Q: What surface does the binder cover on this target, Toll-like receptor 2 from Crassostrea?

The target sequence is: MKRAQDLTRKGYMPIEGCNKGYQYNAFLSFADEDRPLVDQVVTKLEENTILQCQVCVHYRDFTPGKSIYKNIVEAIHMSKKTVVFISRAFLKSSWCKYELRMAMTEESYRKRHVVVMVVLEAIPNTDLPLDVLQYYNKKSYIEKPTSQNDMEVYWKMLGNMVANDDDLY

The starting binder is: MSIEELYEEIIDLLLQLIYEAGPEAEDPLAEAFDDVPNSHDNGYSLEYAEKARRILRENKSKIKNKEVADRVLELLDELIEKIKQ

Co-folded model of the target and the binder:
């Protein structure tokens, strides 16, 4: 495949990547206000030489001139996981809702865990849409820590969840 | 229906049409699919909402699920009327 050919041309044979069968390990879905955190996520995941995660972010990886919704559908389809970064800004954006709902449709179709939910701030259940509430009620999410000492464990947890091949049900 | 409820219902129906069309949707329809969330995220922009409605009306023949397309157009009419108020 194209990525393996690129590396072979340079005489480098990578460790088998965690995105087996997909172009990306994860598509990262986030509100513009949360981009500084997401930039750190991109760096931590892609610089991890053990997991060798490759992520898709709109500001780098979307095709210029193509419809935004087409880019989103393709990103979700080409990614093993879709990581959604939940904040109040995320919940207010129709684009973010598009991304979440498209990822949930992919999850249902493939019958495997596609959606990885990362909670960036405490939001009362009464402010959460029903489709987000199902993940909260199942405790199926990661919370961002408030302490720098906890961040290294958090990066490892996120990397492992992105690399995980768990089946739904 | 409130303005927010109308956007939510329209978006749910558009997702059905997007799933059916896939990434190969023709460009005019693809623009309309972008216009609705752009309308919402840009302060209930009438310009985006009216553009979405015009494109969907003009290209309805290219949509397989006519019933859903008709319902989206009905809701867009209601949405545009409420935004003008």
């Amino acid at each position: 495949m194209k990525r393996a050919q690129d590396l072979t041309r340079k005489g480098y044979m990578p460790i088998e990547g965690c995105n087996k069968g997909y172009q990306y390990n994860a598509f990262l879905s986030f509100a513009d206000e949360d981009r500084p955190l997401v930039d750190q996520v991109v760096t931590k995941l892609e610089e991890n030489t053990i997991l060798q995660c490759q992520v898709c972010v709109h500001y780098r990886d979307f095709t210029p001139g193509k419809s935004i919704y087409k880019n989103i559908v393709e990103a979700i389809h080409m990614s093993k996981k879709t990581v959604v970064f939940i904040s109040r800004a995320f919940l207010k954006s129709s684009w973010c809702k598009y991304e979440l709902r498209m990822a949930m449709t992919e999850e249902s179709y493939r019958k495997r865990h596609v959606v990885v939910m990362v909670v960036l701030e405490a939001i009362p259940n009464t402010d959460l849409p029903l489709d987000v509430l199902q993940y909260y009620n199942k405790k199926s999410y990661i919370e961002k820590p408030t302490s720098q000492n906890d961040m290294e464990v958090y990066w490892k947890m996120l990397g492992n969840m992105v690399a995980n091949d768990d089946d739904l049900y | 229906m409130s303005i927010e409820e109308l956007y939510e219902e329209i978006i749910d129906l558009l997702l059905q049409l997007i799933y059916e069309a896939g990434p190969e949707a023709e460009d005019p329809l693809a623009e309309a699919f972008d216009d609705v969330p752009n309308s919402h995220d840009n302060g209930y922009s009438l310009e985006y909402a009216e553009k979405a409605r015009r494109i969907l009306r003009e290209n309805k023949s290219k949509i397989k699920n006519k019933e859903v397309a008709d319902r989206v157009l009905e809701l867009l009419d209601e949405l545009i009327e409420k935004i003008k108020q």

A: Mainly two neighbouring stretches of the target, Ser67 to Lys70 and Ser93 to Thr105, which mix aromatic side chains, serines and positive charges. The binder's second helix runs across both, and its first helix lies alongside. All structures and outcomes here are computed, not measured. Each variant is compared with the baseline, the best design so far.

Q: Binder Asp34, in the second helix, touches target Ser67, Ile68 and Trp95, and hydrogen-bonds to Ser67 and the backbone of Ile68 and Tyr69. What does D34P do?

A: Predicted affinity falls sharply, and no reliable complex emerges. Proline cannot make those side-chain bonds and probably distorts the helix.

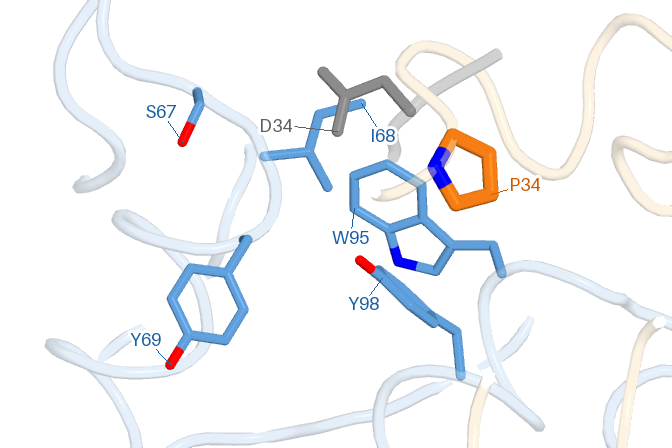
D34P near target Ser67, Ile68, Tyr69 and Trp95, with the old side chain gray, the new one orange and target residues blue. Throughout, dashed lines are the polar contacts of just the one model drawn; the text counts only contacts that most of the models share.

Q: What about P37M+E47D? Binder Pro37 rests on target Ser94, Trp95 and Tyr98, while Glu47, in the third helix, has no lasting contact.

A: The pair ranks better and becomes the baseline. Met37 keeps the same partners, and Asp47 stays out of contact. The binder shifts, gaining links from its Glu26 to target Lys70 and its Phe33 to target Trp95, while losing some first-helix contacts. Methionine may fit the aromatic surface better, but neither swap is tested alone.

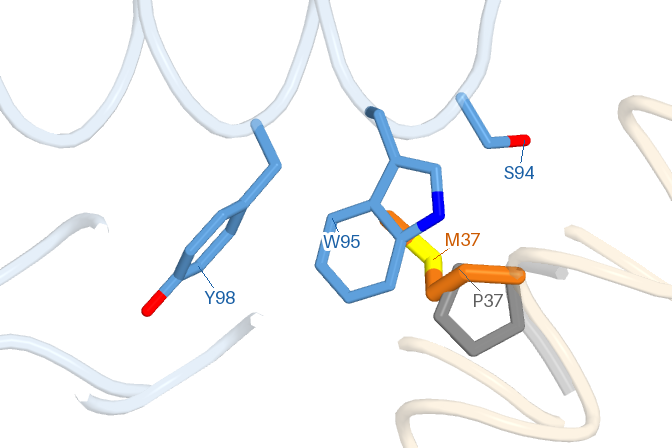
P37M by target Ser94, Trp95 and Tyr98, with the old binder overlaid on the new pose.

Q: In the binder's first helix, Ile18 leans on target Tyr69. How does I18Y fare?

A: It scores below the baseline. Tyrosine also reaches target Val73, but the binder moves and its Glu26 loses the salt bridge to target Lys70. The ring may be too bulky here.

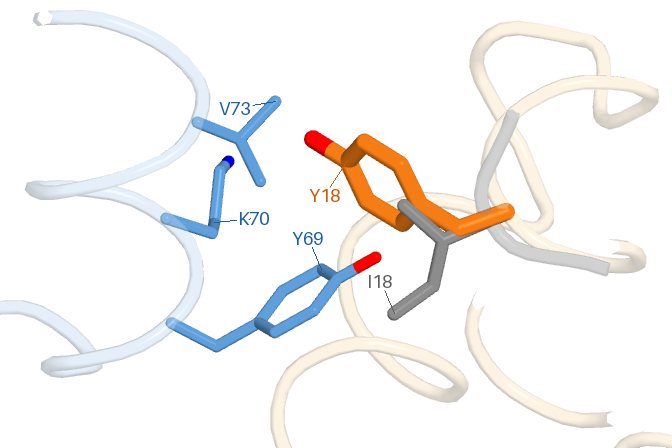
I18Y by target Tyr69, Lys70 and Val73, with the old binder overlaid on the new pose.

Q: D34K+H40S replaces the binder's backbone-bonding aspartate and its His40, which hydrogen-bonds to target Ser94. What happens?

A: This ranks far worse, with no dependable binding geometry. Lysine cannot accept hydrogen bonds from the target backbone, though the shorter serine may share the blame.

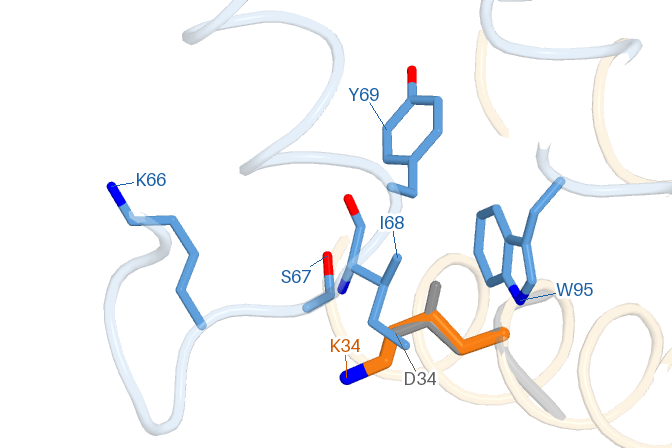
D34K near target Lys66 to Tyr69 and Trp95, with the variant overlaid on the earlier pose.

Q: Binder Asp41, late in the second helix, bonds to target Ser93 and the backbone of Ser94 and Trp95. And D41E?

A: Predicted affinity falls. Glutamate keeps the bonds to Ser93 and Ser94 but loses the one to Trp95, suggesting that length matters as well as charge.

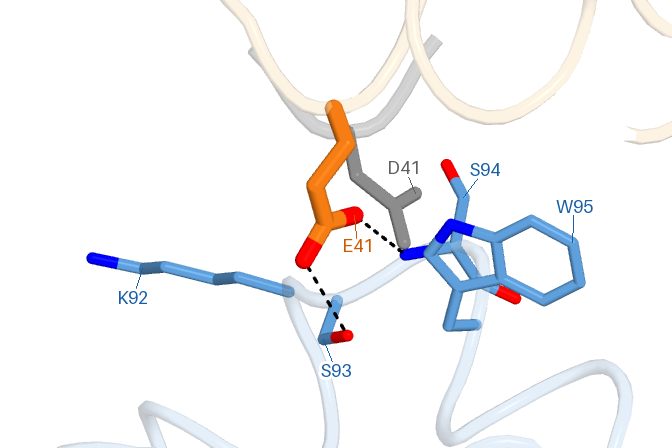
D41E beside target Lys92 to Trp95.

Q: And replacing that same aspartate with D41V?

A: That also scores below the baseline. Valine only grazes target Ser94, and the binder shifts. A nonpolar side chain cannot supply the hydrogen bonds, which likely explains the loss.

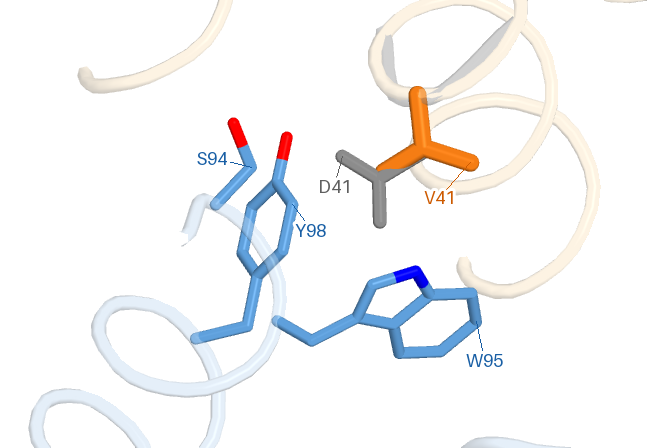
D41V by target Ser94, Trp95 and Tyr98, with the old binder overlaid on the new pose.

Q: Binder Ala30, in the second helix, brushes target Ser67, Tyr69 and Lys70. What does A30V give?

A: It is predicted to be severely damaging, and the binder has no trustworthy placement. Valine branches close to the backbone, which may crowd this spot or weaken the helix.

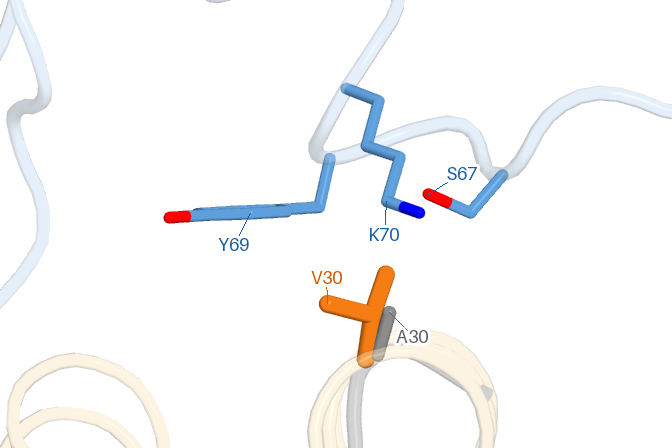
A30V near target Ser67, Tyr69 and Lys70, with the variant overlaid on the earlier pose.

Q: Binder Phe33 nestles against target Tyr69, Trp95 and Tyr98, next to Asp34 and its backbone bonds. How about F33M+D34Q?

A: Predicted affinity drops steeply, and the arrangement of the complex is uncertain. The ring and the charge go together, so either loss could be responsible.

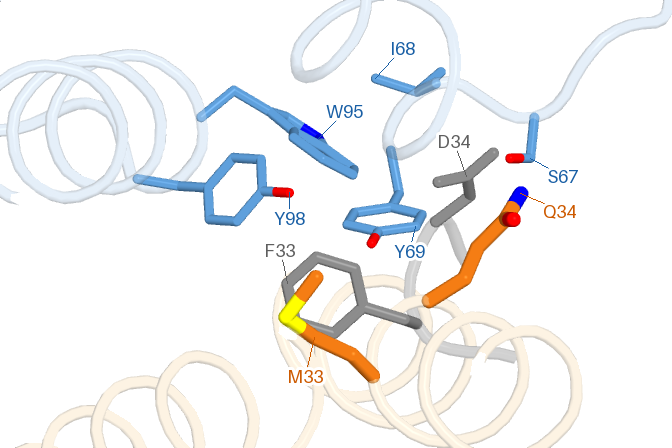
F33M+D34Q near target Ser67, Ile68, Tyr69, Trp95 and Tyr98.

Q: D34N keeps the shape of the aspartate facing the backbone of target Ile68 and Tyr69. How does it rank?

A: Far worse, again without a credible complex. Asparagine is neutral and turns one hydrogen-bond acceptor into a donor, so the site seems to need the carboxylate itself.

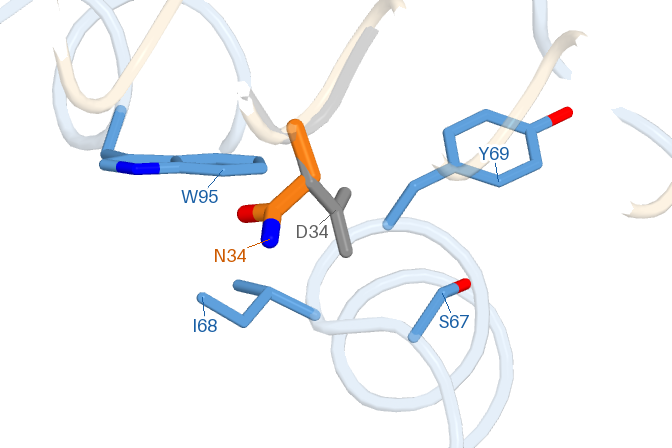
D34N near target Ser67, Ile68, Tyr69 and Trp95, with the variant overlaid on the earlier pose.

Q: What does F33I do, where the binder's ring meets the target's aromatic cluster?

A: It scores far below the baseline. Isoleucine still touches target Tyr69 and Tyr98, but it and binder Asp34 both lose contact with Trp95. Being hydrophobic is apparently not enough.

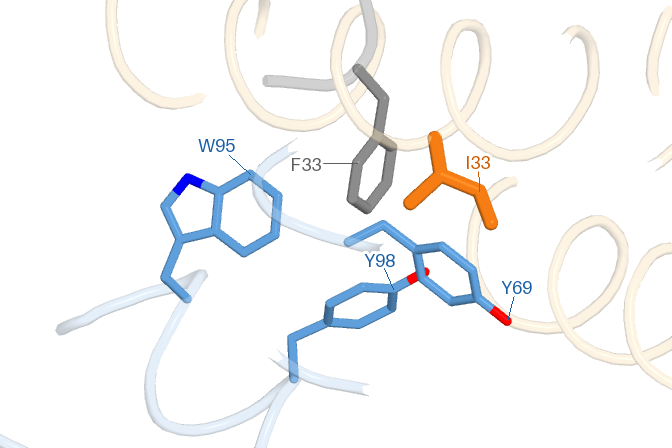
F33I with target Tyr69, Trp95 and Tyr98.

Q: Binder Glu31, in the second helix, has no steady partner on the target. What comes of E31Y?

A: It is predicted to be advantageous and joins the baseline. Tyrosine lies against target Ser67 and hydrogen-bonds to the backbone of Gly65, probably helping by extending the interface along that loop.

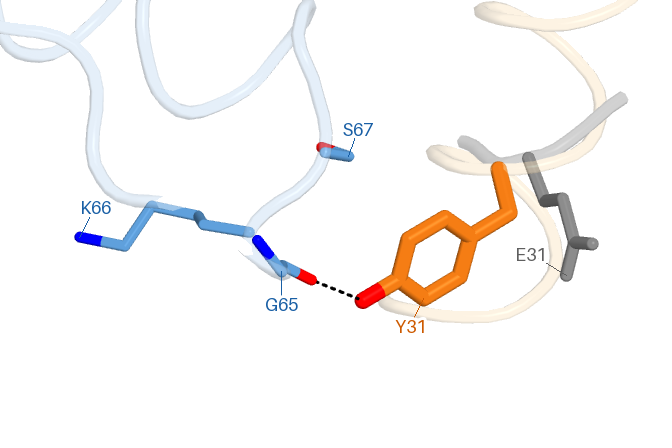
E31Y beside target Gly65, Lys66 and Ser67.

Q: H40N+D41V changes both binder residues that bond to the target's Ser93 to Trp95 stretch. What is the result?

A: Predicted affinity falls a long way. Both new side chains merely skim the target, and their hydrogen bonds are gone. D41V alone cost less on the previous baseline, so losing the histidine may add to the damage.

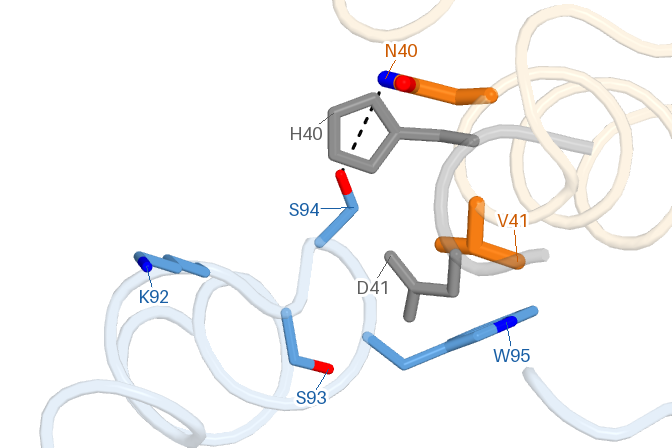
H40N+D41V beside target Lys92 to Trp95.

Q: Binder Ala30 now rests on target Lys70. How does A30N do?

A: It ranks worse. Asparagine touches target Tyr69 instead, and binder Asp27 loses its salt bridge to Lys70. A neutral amide presumably offers too little in return.

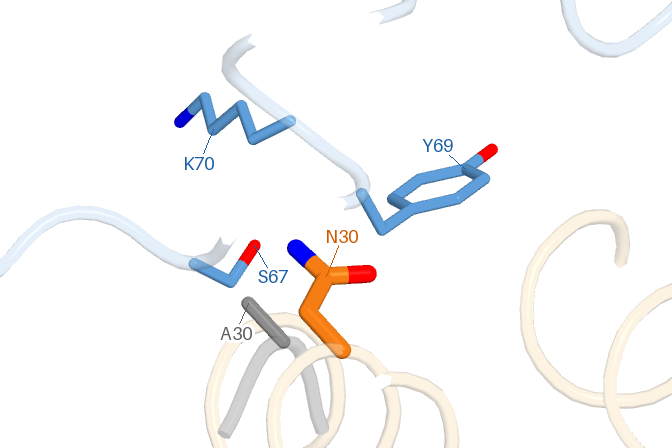
A30N with target Ser67, Tyr69 and Lys70.

Q: Binder Ile11, in the first helix, grazes target Ser94, and binder Asn38 hydrogen-bonds to target Trp95. What about I11L+N38L?

A: The pair scores below the baseline. Leu11 reaches target Tyr98, but Leu38 has no stable contact, and the binder's Glu26 lets go of target Lys70. The missing bond to Trp95 is a plausible cause, though the swaps cannot be separated.

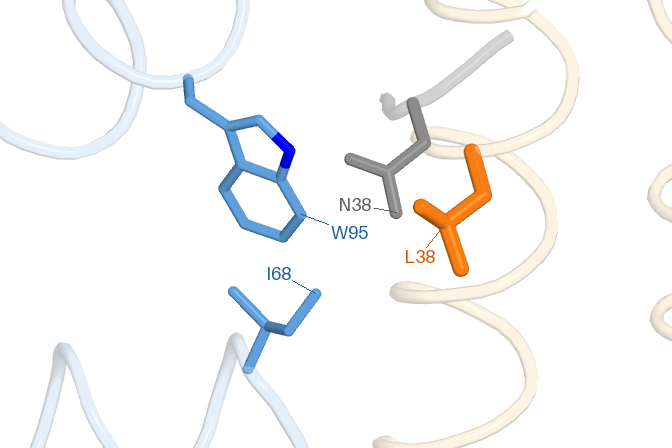
N38L near target Ile68 and Trp95.

Q: Binder Tyr19, in the first helix, lightly touches target Arg9, Tyr12 and Met13, while binder His40 bonds to target Ser94. And Y19E+H40Y?

A: It is predicted to be tolerated, ranking about level, so the baseline stays. Glu19 rests on Met13, and Tyr40 touches Ser94 without the hydrogen bond. New bonds from binder Met37 and Asp41 to Ser94 may offset that and a lost salt bridge to target Arg101.

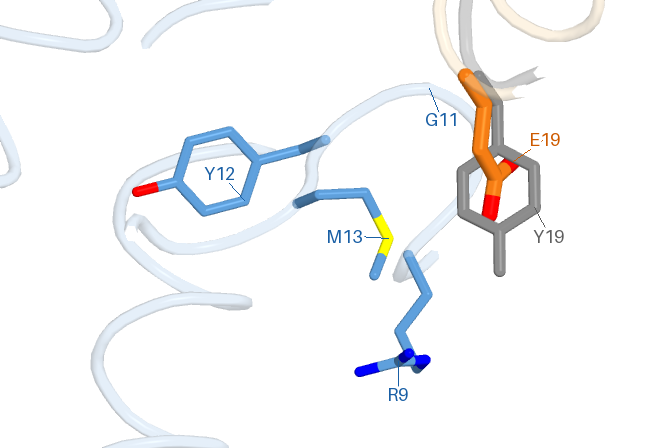
Y19E near target Arg9, Gly11, Tyr12 and Met13.

Q: What does A30E do to the binder's alanine beside target Lys70?

A: Predicted affinity rises, and the swap is carried forward. Glutamate forms a salt bridge with Lys70, taking over from binder Asp27, while hydrogen-bonding to target Ser67 and touching Tyr69. It likely combines the charge and reach that valine and asparagine lack.

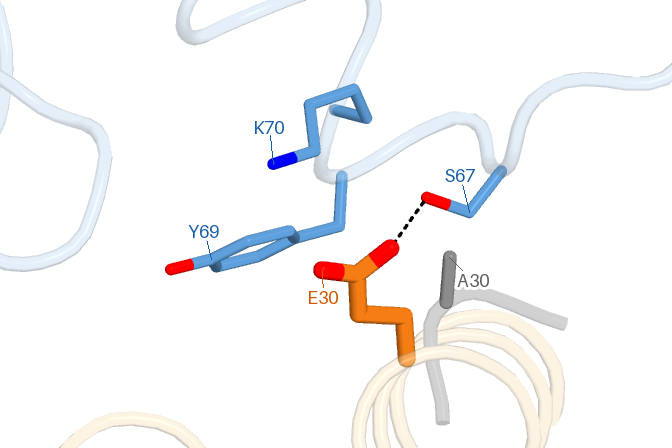
A30E with target Ser67, Tyr69 and Lys70.

Q: F33Y adds a hydroxyl to the binder ring lying against target Tyr69, Trp95 and Tyr98. What follows?

A: It ranks far worse. The binder takes a different pose, with Tyr33 touching both tyrosines but not Trp95. The site may have no room for a polar tip.

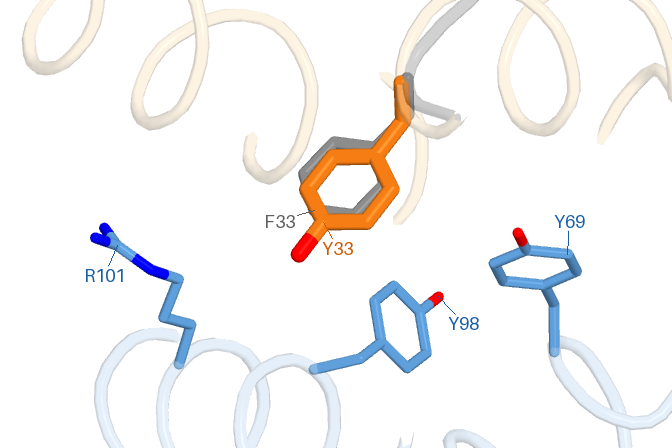
F33Y by target Tyr69, Tyr98 and Arg101, with the old binder overlaid on the new pose.

Q: Which design is best overall?

A: The one carrying A30E+E31Y+P37M+E47D, which scores far above the start and has a confidently predicted interface.

Its sequence is: MSIEELYEEIIDLLLQLIYEAGPEAEDPLEYAFDDVMNSHDNGYSLDYAEKARRILRENKSKIKNKEVADRVLELLDELIEKIKQ

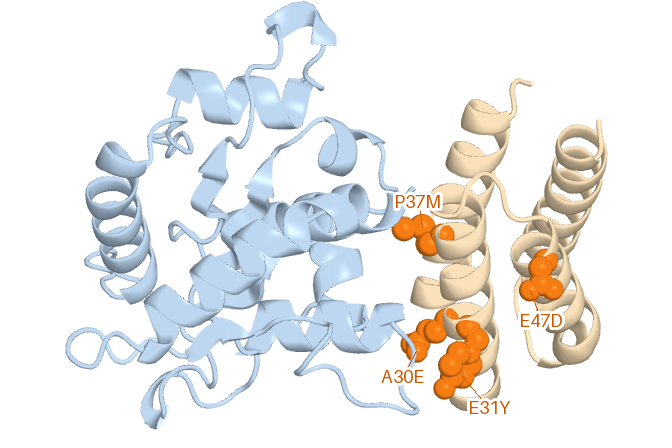
The final complex, with the target pale blue, the binder pale orange and the changed side chains as orange spheres.

Q: What does this target want from a binder?

A: The predictions favor an interface carried by the second helix. Binder Asp34 and Asp41 offer short carboxylates to the target backbone at Ile68 and Tyr69 and at Ser94 and Trp95. Binder Phe33 sets a plain aromatic ring against target Tyr69, Trp95 and Tyr98, with Met37 beside it, though methionine's own benefit is not isolated. Binder Glu30 supplies a long acid for target Lys70, and Tyr31 reaches the target's Gly65 loop. Binder Asn38 and His40 add hydrogen bonds, though position 40 tolerates tyrosine alongside Y19E.

The predictions argue against replacing binder Asp34, Phe33 or Asp41, even with close relatives, and against valine or asparagine at position 30 or tyrosine at 18.